The target is a bacterial DNA alkylation repair protein. Its binding site spans several helices, rich in lysine and arginine and dotted with aromatic side chains, along with a proline-rich loop.

Target sequence: MSPARDGKEAEVAETTLTGTTVAEVMAELAELEDPKIRRVNEKHGDDHGVNLSKLRALAKRLKTQQELACRLWETGDTAARLLAILICRPKAFGRDQLDAMLREARSPKVHDWLVNYVVKKSPHAEDLRQTWSADQDPVVASAGWALTTERVAKKPEGLDLAGLLDVIEAQMKDAPDRLQWAMNHCLAQIGIEHAEHRARALDIGERLQVLKDYPTSPGCTSPFAPTWITEMVRRQGDR

The starting design is an acidic, helical minibinder of 71 residues: SSSERKEAMEIAMPIIKKFVKSNDDEGYPSVQWSIESLVREFDDDDDDDDEESILDLLEDYLQDELEEAEE

Co-folded model of the target and the binder:
């Protein structure tokens, strides 16, 4: 007779009610772990050793499983948290739960995926956008600014764009790195999408000089906001 | 649209390959900015939650190329 796995598979209520267990998923993630992949990921700030394409393939096989996603998140493992983000039901998380998850996210990739795949789709997105943008923790504030940039690009109705520029002008130059990048992105997006604010966005970028000399690979656009705004407006042809 | 996603990938893949071959980690954020620019230029399909966005495809491609180049 096989190990307990055979008996578990035949008798486990989880198979008939919920499907795959956390332990089974963690075992699969451990099999995917690769020291070479971990070295590559860690070089760029990601604390895990799983190839992203394989992680997405695993998520696709698991499909949406909110309870499993919560259990995976609770492990604290970076790969498990990335997987949790891919298989969760974004609208099922409460506001305080999302806030706690963002503050727990130690990996920049987990943080960014949580914002992009979960919070942006949440009924709590606007409340969190406003609350986080003013948070004293610059990593939390950067998430609020990322959500603000999304609105600048796609749903600007009700935003005080001049007020956003006031904050950027006053705070961006001295902001910690993560927040500074998020504010710079928002500055550029305002200048790209809102012609009535473009001259001011360019002026702020030119006076503050944030990211002006940041190394830029061939074929890439500089993150320096005046350069990025000017290039993107030229490419759009005033759409 | 799926044709716009293909166009974005065709533009971005050479940029990513040049970055990976350069072995110049200081340029990594500029590659991310370029990906962000392409997403905004070709954004109609990227709001569909049930399909991989242009950003998802480019992130995965960048990681795959970095993994292949790792010695």
């Amino acid at each position: 007779m096989s190990p307990a796995r055979d008996g578990k598979e035949a008798e486990v209520a989880e198979t008939t009610l919920t499907g795959t267990t956390v332990a089974e998923v963690m075992a699969e993630l451990a099999e995917l772990e690769d020291p070479k992949i971990r070295r590559v990921n860690e070089k760029h700030g990601d604390d895990h050793g799983v190839n992203l394409s394989k992680l997405r393939a695993l998520a696709k096989r698991l499909k949406t499983q909110q309870e499993l996603a919560c259990r995976l998140w609770e492990t604290g493992d970076t790969a498990a948290r990335l997987l949790a983000i891919l298989i969760c039901r974004p609208k099922a998380f409460g506001r305080d739960q999302l806030d706690a998850m963002l503050r727990e996210a130690r990996s920049p990739k987990v943080h960014d995926w949580l914002v992009n795949y979960v919070v942006k789709k949440s009924p709590h997105a606007e409340d969190l956008r406003q609350t986080w943008s003013a948070d004293q923790d610059p990593v939390v504030a950067s998430a609020g600014w990322a959500l603000t940039t999304e609105r600048v690009a796609k749903k600007p109705e009700g935003l005080d764009l001049a007020g956003l520029l006031d904050v950027i002008e006053a705070q961006m130059k001295d902001a910690p790195d993560r927040l500074q990048w998020a504010m710079n992105h928002c500055l550029a997006q305002i200048g790209i999408e809102h012609a009535e604010h473009r001259a001011r966005a360019l002026d702020i970028g030119e006076r503050l000089q944030v990211l002006k000399d940041y190394p830029t690979s061939p074929g890439c656009t500089s993150p320096f906001a005046p350069t990025w705004i000017t290039e993107m407006v030229r490419r759009q042809g005033d759409r | 649209s799926s044709s716009e996603r293909k166009e974005a990938m065709e533009i971005a893949m050479p940029i990513i390959k040049k970055f990976v071959k350069s072995n110049d980690d200081e340029g990594y954020p500029s590659v991310q900015w370029s990906i962000e620019s392409l997403v905004r230029e070709f954004d109609d399909d990227d709001d569909d939650d049930d399909e991989e966005s242009i950003l998802d495809l480019l992130e995965d491609y960048l990681q795959d190329e970095l993994e292949e180049a790792e010695e």

The binder's second helix lies against the target's Tyr214–Pro223 loop, Trp181 and Trp228, while its third runs past target Arg56, Asn51 and Lys36. All structures and outcomes here are computed predictions, with nothing measured. Each variant is made from, and compared with, the best design so far: the incumbent.

## Position 28

Q: What does p.Tyr28Gln do in the second helix?

A: It comes out behind in the prediction. The tyrosine rests against target His44, whereas glutamine finds no lasting partner. Farther along the helix, binder Glu41 loses its salt bridge to target Arg235, suggesting that the ring helps seat the whole helix.

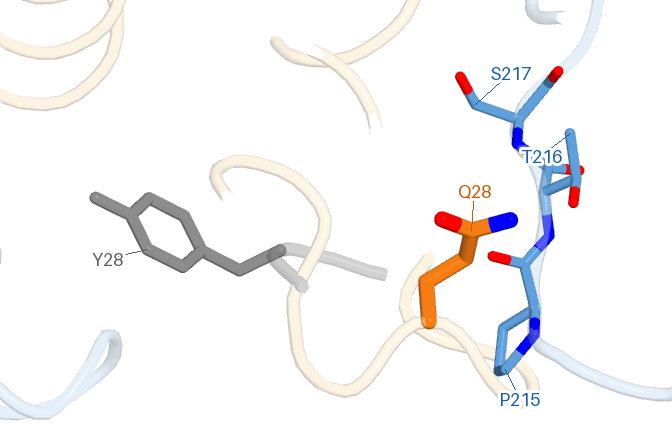
The p.Tyr28Gln edit, with the old binder overlaid on the new pose, shows the old side chain in gray, the new in orange, and target Pro215, Thr216 and Ser217 in blue. Each close-up shows one of several predicted models, with close polar atoms joined by dashes; the text follows the consensus of the predictions, so the two can differ.

## Position 56

Q: How does p.Asp56Ser fare in the third helix?

A: This variant comes out ahead and becomes the incumbent. Aspartate makes a salt bridge with target Arg56 and a hydrogen bond with target Tyr117; serine simply sits against the arginine. Those losses don't explain the gain, though a small, neutral residue may ease charge crowding on this very acidic helix.

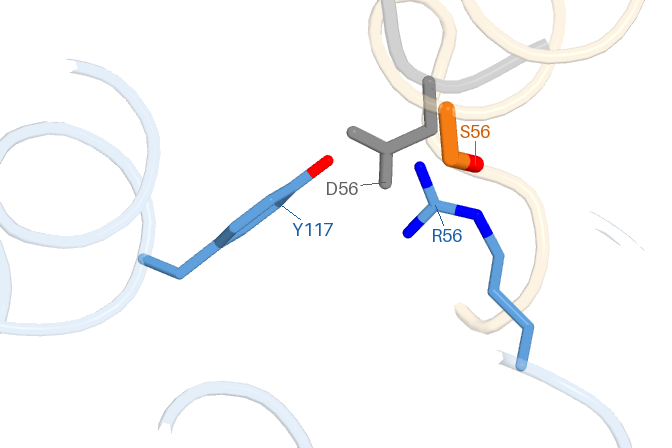
The p.Asp56Ser edit is shown beside target Arg56 and Tyr117.

## Position 67

Q: What happens with p.Glu67Ala, late in the third helix?

A: The prediction is about level, so Glu67 stays. Alanine gives up hydrogen bonds to target Lys36 and Asn51 and only grazes the surface. Binder Gln63 picks up a contact with target Ile37, which may compensate.

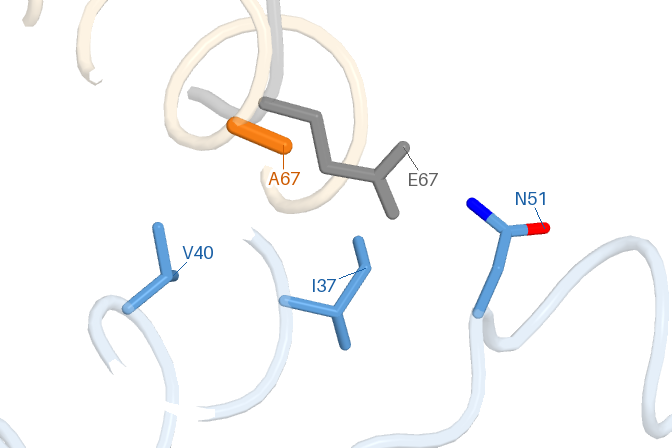
Target Ile37, Val40 and Asn51 surround p.Glu67Ala.

## Positions 29, 40 and 48

Q: Where does p.Pro29Arg/p.Arg40Lys/p.Asp48Glu land?

A: It roughly ties with the incumbent and is not kept. Binder Arg29 retains proline's contacts with target Trp181 and Tyr214 and adds a salt bridge to target Asp177. Binder Lys40 pairs with target Glu150, while position 48 stays unengaged. Exposed salt bridges often do little more than repay the cost of shedding water, which may apply here.

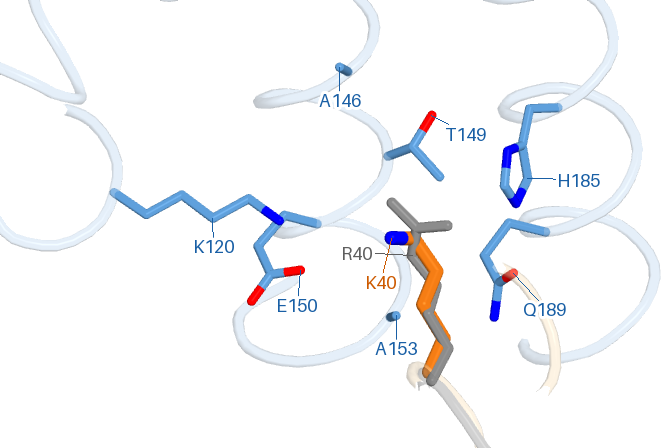
The p.Arg40Lys edit appears among target residues including Lys120, Thr149 and Glu150.

## Position 48

Q: What is the effect of p.Asp48Ser, in the binder's acidic loop?

A: Essentially none in the prediction, and the incumbent stands. Neither side chain holds a contact with the target, so this position probably matters little to the interface.

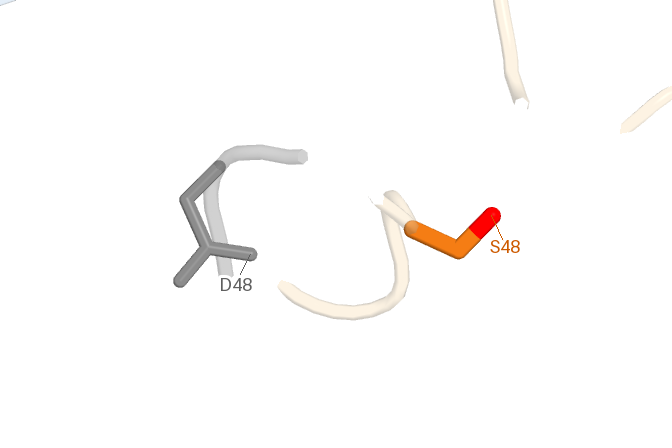
With the old binder overlaid on the new pose, p.Asp48Ser has no target residue near enough to draw.

## Position 64

Q: How does the third helix take p.Asp64Leu?

A: The variant falls behind. Aspartate hydrogen-bonds to target Asn51, a bond that leucine's hydrocarbon side chain cannot make, and no steady packing replaces it. This spot appears to want a polar partner.

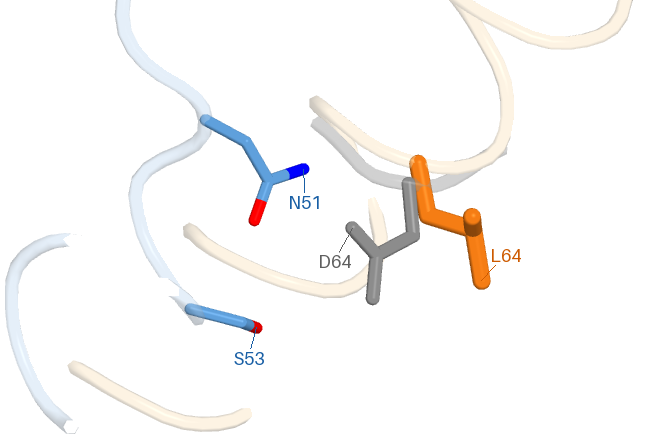
The p.Asp64Leu edit is drawn with target Asn51 and Ser53.

## Positions 33, 34 and 40

Q: What comes of p.Trp33Lys/p.Ser34Asn/p.Arg40Lys, all in the second helix?

A: The trio comes out ahead in the prediction and is carried forward with Ser56. Binder Lys33 keeps tryptophan's contacts with target Trp181, Pro223 and Trp228, drops those with Asn184 and His185, and hydrogen-bonds to the backbone of target Thr221. Binder Asn34 bonds to that same backbone and leans on target Cys220, both of which serine only brushes.

Like the arginine before it, binder Lys40 touches target Thr149 and lies near the like charge of Lys120. It also reaches target Ala153 and Gln189, pairs with Glu150 and makes a backbone hydrogen bond with Lys154. The added polar anchoring may explain the gain, but no single edit can be credited.

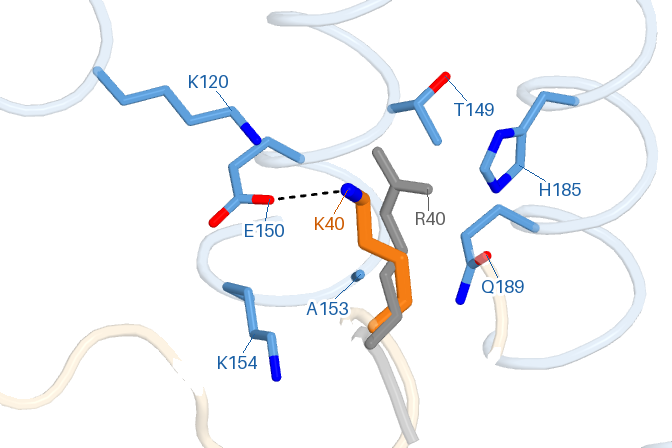
Here p.Arg40Lys is seen with target residues including Thr149, Glu150, Ala153, Lys154 and Gln189.

## Positions 29, 42 and 67

Q: How does p.Pro29Arg/p.Phe42Glu/p.Glu67Ala compare?

A: It trails the incumbent. Binder Arg29 again pairs with target Asp177, but now sits near the positive Arg178. Binder Glu42 loses phenylalanine's contact with target Arg239 and its backbone bond with Lys154, and binder Ala67 loses the bond to target Asn51. Since the edits at 29 and 67 appear in earlier ties, suspicion falls on position 42, without proof.

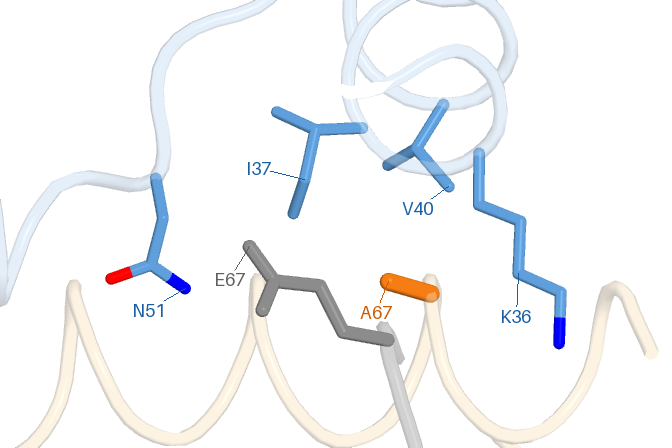
Target Lys36, Ile37, Val40 and Asn51 frame p.Glu67Ala.

## Positions 28, 56 and 63

Q: What does the prediction make of p.Tyr28Ser/p.Ser56Gln/p.Gln63Ile?

A: It puts the variant far behind. No reliable pose emerges, so the new contacts are unknown. In the incumbent, Tyr28 meets target His44, Ser56 meets target Arg56, and Gln63 hydrogen-bonds to target Asn41 and the Leu52 backbone. Isoleucine's side chain cannot make such bonds, and losing the tyrosine ring may add to the cost.

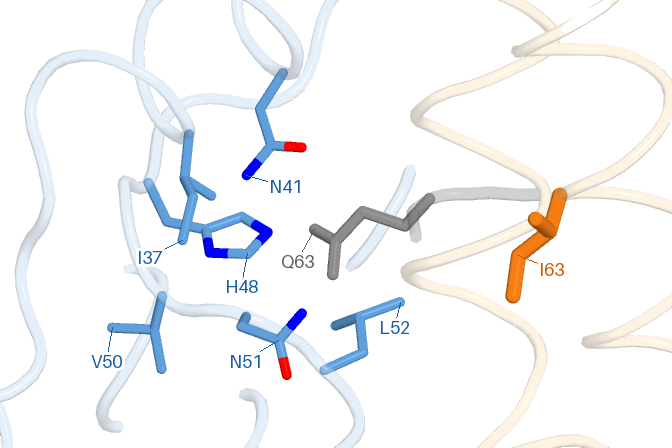
Overlaid on the earlier pose, p.Gln63Ile lies among target residues including Asn41, Asn51 and Leu52.

## Positions 27, 56 and 65

Q: Which way does p.Gly27Glu/p.Ser56Glu/p.Glu65Gln go?

A: It comes out behind. Binder Glu56 restores a salt bridge to target Arg56, but Glu27 loses glycine's faint touch on the target loop, and position 65 remains uninvolved. Binder Lys18, Phe19 and Pro29 also lose contacts with that loop. The result fits a preference for serine at 56, though it does not isolate one.

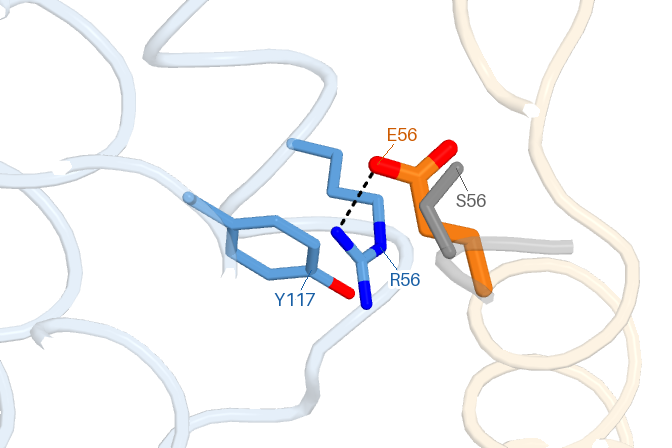
The p.Ser56Glu edit sits alongside target Arg56 and Tyr117.

## Positions 18, 26 and 27

Q: What follows from p.Lys18Ala/p.Glu26Lys/p.Gly27Glu?

A: The variant runs about even, leaving the incumbent in place. Binder positions 18 and 26 still touch target Pro218 and Pro215, respectively, so these contacts seem undemanding about side chain. Binder Glu27 this time lies along the loop and hydrogen-bonds to target Ser217, while binder Ser30 loses its bond to that residue's backbone, perhaps an equal trade.

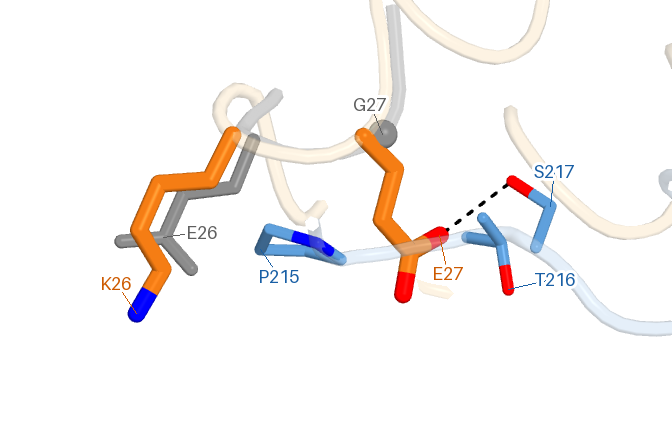
The p.Glu26Lys/p.Gly27Glu edits are shown with target Pro215, Thr216 and Ser217.

## Positions 36, 60 and 66

Q: How does p.Glu36Asp/p.Asp60Glu/p.Leu66Tyr turn out?

A: Far behind in the prediction, and the binder cannot be placed with confidence. In the incumbent, Glu36 skims target His185, Asp60 lies against target Leu52 and pairs with Arg56, and Leu66 covers target Val40. Larger residues at 60 and 66 might unseat the third helix, but the cause is unresolved.

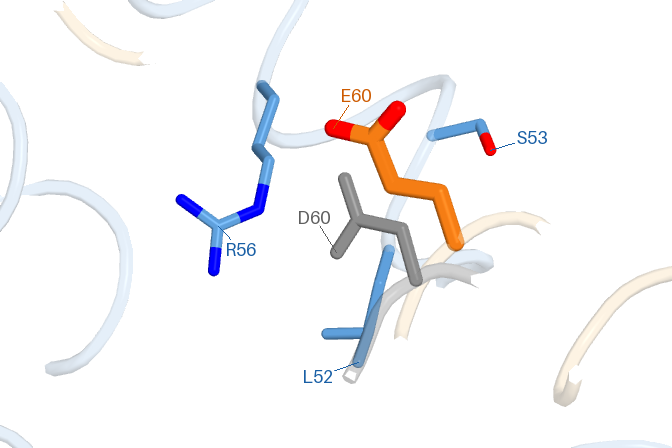
Target Leu52, Ser53 and Arg56 are drawn around p.Asp60Glu.

## Positions 18, 28 and 71

Q: What about p.Lys18Ala/p.Tyr28Gln/p.Glu71Asp?

A: This variant finishes far behind, with no dependable pose. Beforehand, binder Lys18 touches target Pro218, Tyr28 touches target His44, and the terminal Glu71 hardly reaches target Lys36 and Arg39. Gln28 is a plausible contributor, having fallen behind on its own, but it may not account for so large a drop.

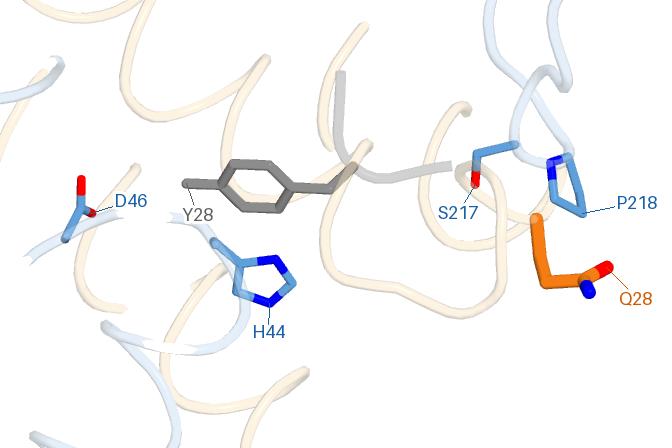
Placed on the earlier pose, p.Tyr28Gln appears with target His44, Asp46, Ser217 and Pro218.

## Positions 37, 38 and 42

Q: Where does p.Ser37Thr/p.Leu38Val/p.Phe42Met finish?

A: Behind the incumbent. Binder Thr37 still touches target Trp228 but lacks serine's hydrogen bond to it. Binder Val38 meets target Cys220, where leucine only grazes Arg235, and binder Met42 keeps none of phenylalanine's contacts. The whole pose shifts, possibly because beta-branched threonine and valine suit a helix poorly, or because the ring at 42 is gone.

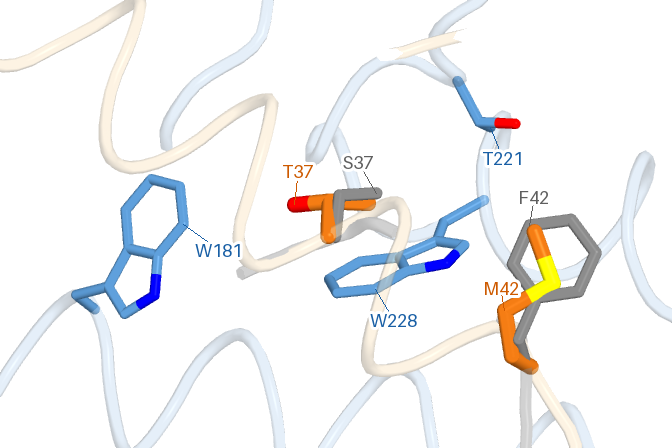
With the old binder overlaid on the new pose, p.Ser37Thr/p.Phe42Met is shown with target Trp181, Thr221 and Trp228.

## Position 25

Q: What does p.Asp25Pro do near the start of the second helix?

A: It comes out behind in the prediction. Aspartate rests on target His44, while proline makes only glancing contact there and at Lys43. Binder Lys33 also loses its hold on target Thr221 and Pro223, so proline's rigid backbone may alter how the helix sits.

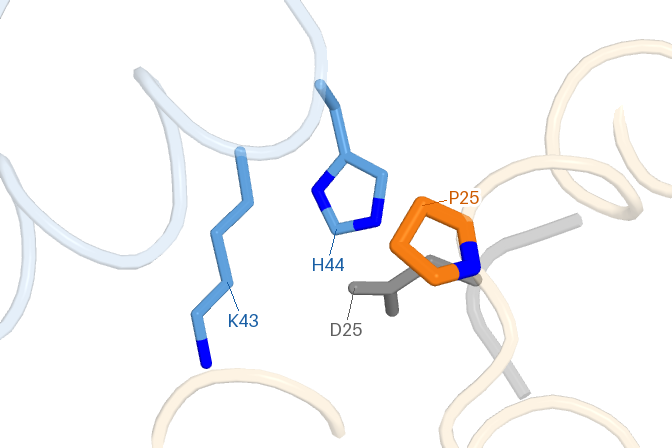
The p.Asp25Pro edit is pictured beside target Lys43 and His44.

## What this target wants

The best design overall is p.Trp33Lys/p.Ser34Asn/p.Arg40Lys/p.Asp56Ser, which comes out far ahead of the start, with a confidently predicted interface.

Final sequence: SSSERKEAMEIAMPIIKKFVKSNDDEGYPSVQKNIESLVKEFDDDDDDDDEESILSLLEDYLQDELEEAEE

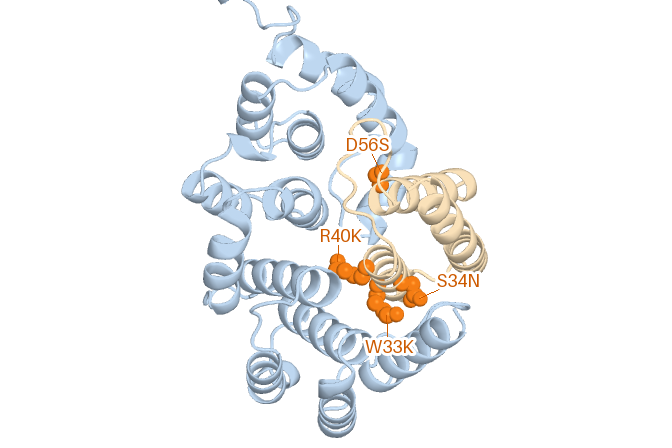
The final complex has the target in pale blue, the binder in pale orange and the side chains that differ from the start as orange spheres.

Along the binder's second helix, the predictions favor side chains that combine packing with polar bonds. Lys33, Asn34 and Lys40 are supported as a set, with the first two reaching the target's Thr221 backbone and the last its Glu150. Keeping binder Asp25 and aromatic Tyr28 against target His44 is also favored. With evidence only from combined edits, so is keeping Ser37 by target Trp228 and Phe42 by target Arg239.

On the third helix, the predictions favor a small, neutral serine at 56 and a hydrogen-bonding aspartate at 64. Binder Asp60, Gln63 and Leu66 look worth retaining, though none is tested alone, while positions 48 and 67 tolerate serine and alanine, respectively.

The predictions argue against proline at 25, replacing the ring at 28 and leucine at 64. They also give no reason to add salt bridges for their own sake: even on this positively charged site, trading one away can put a design ahead.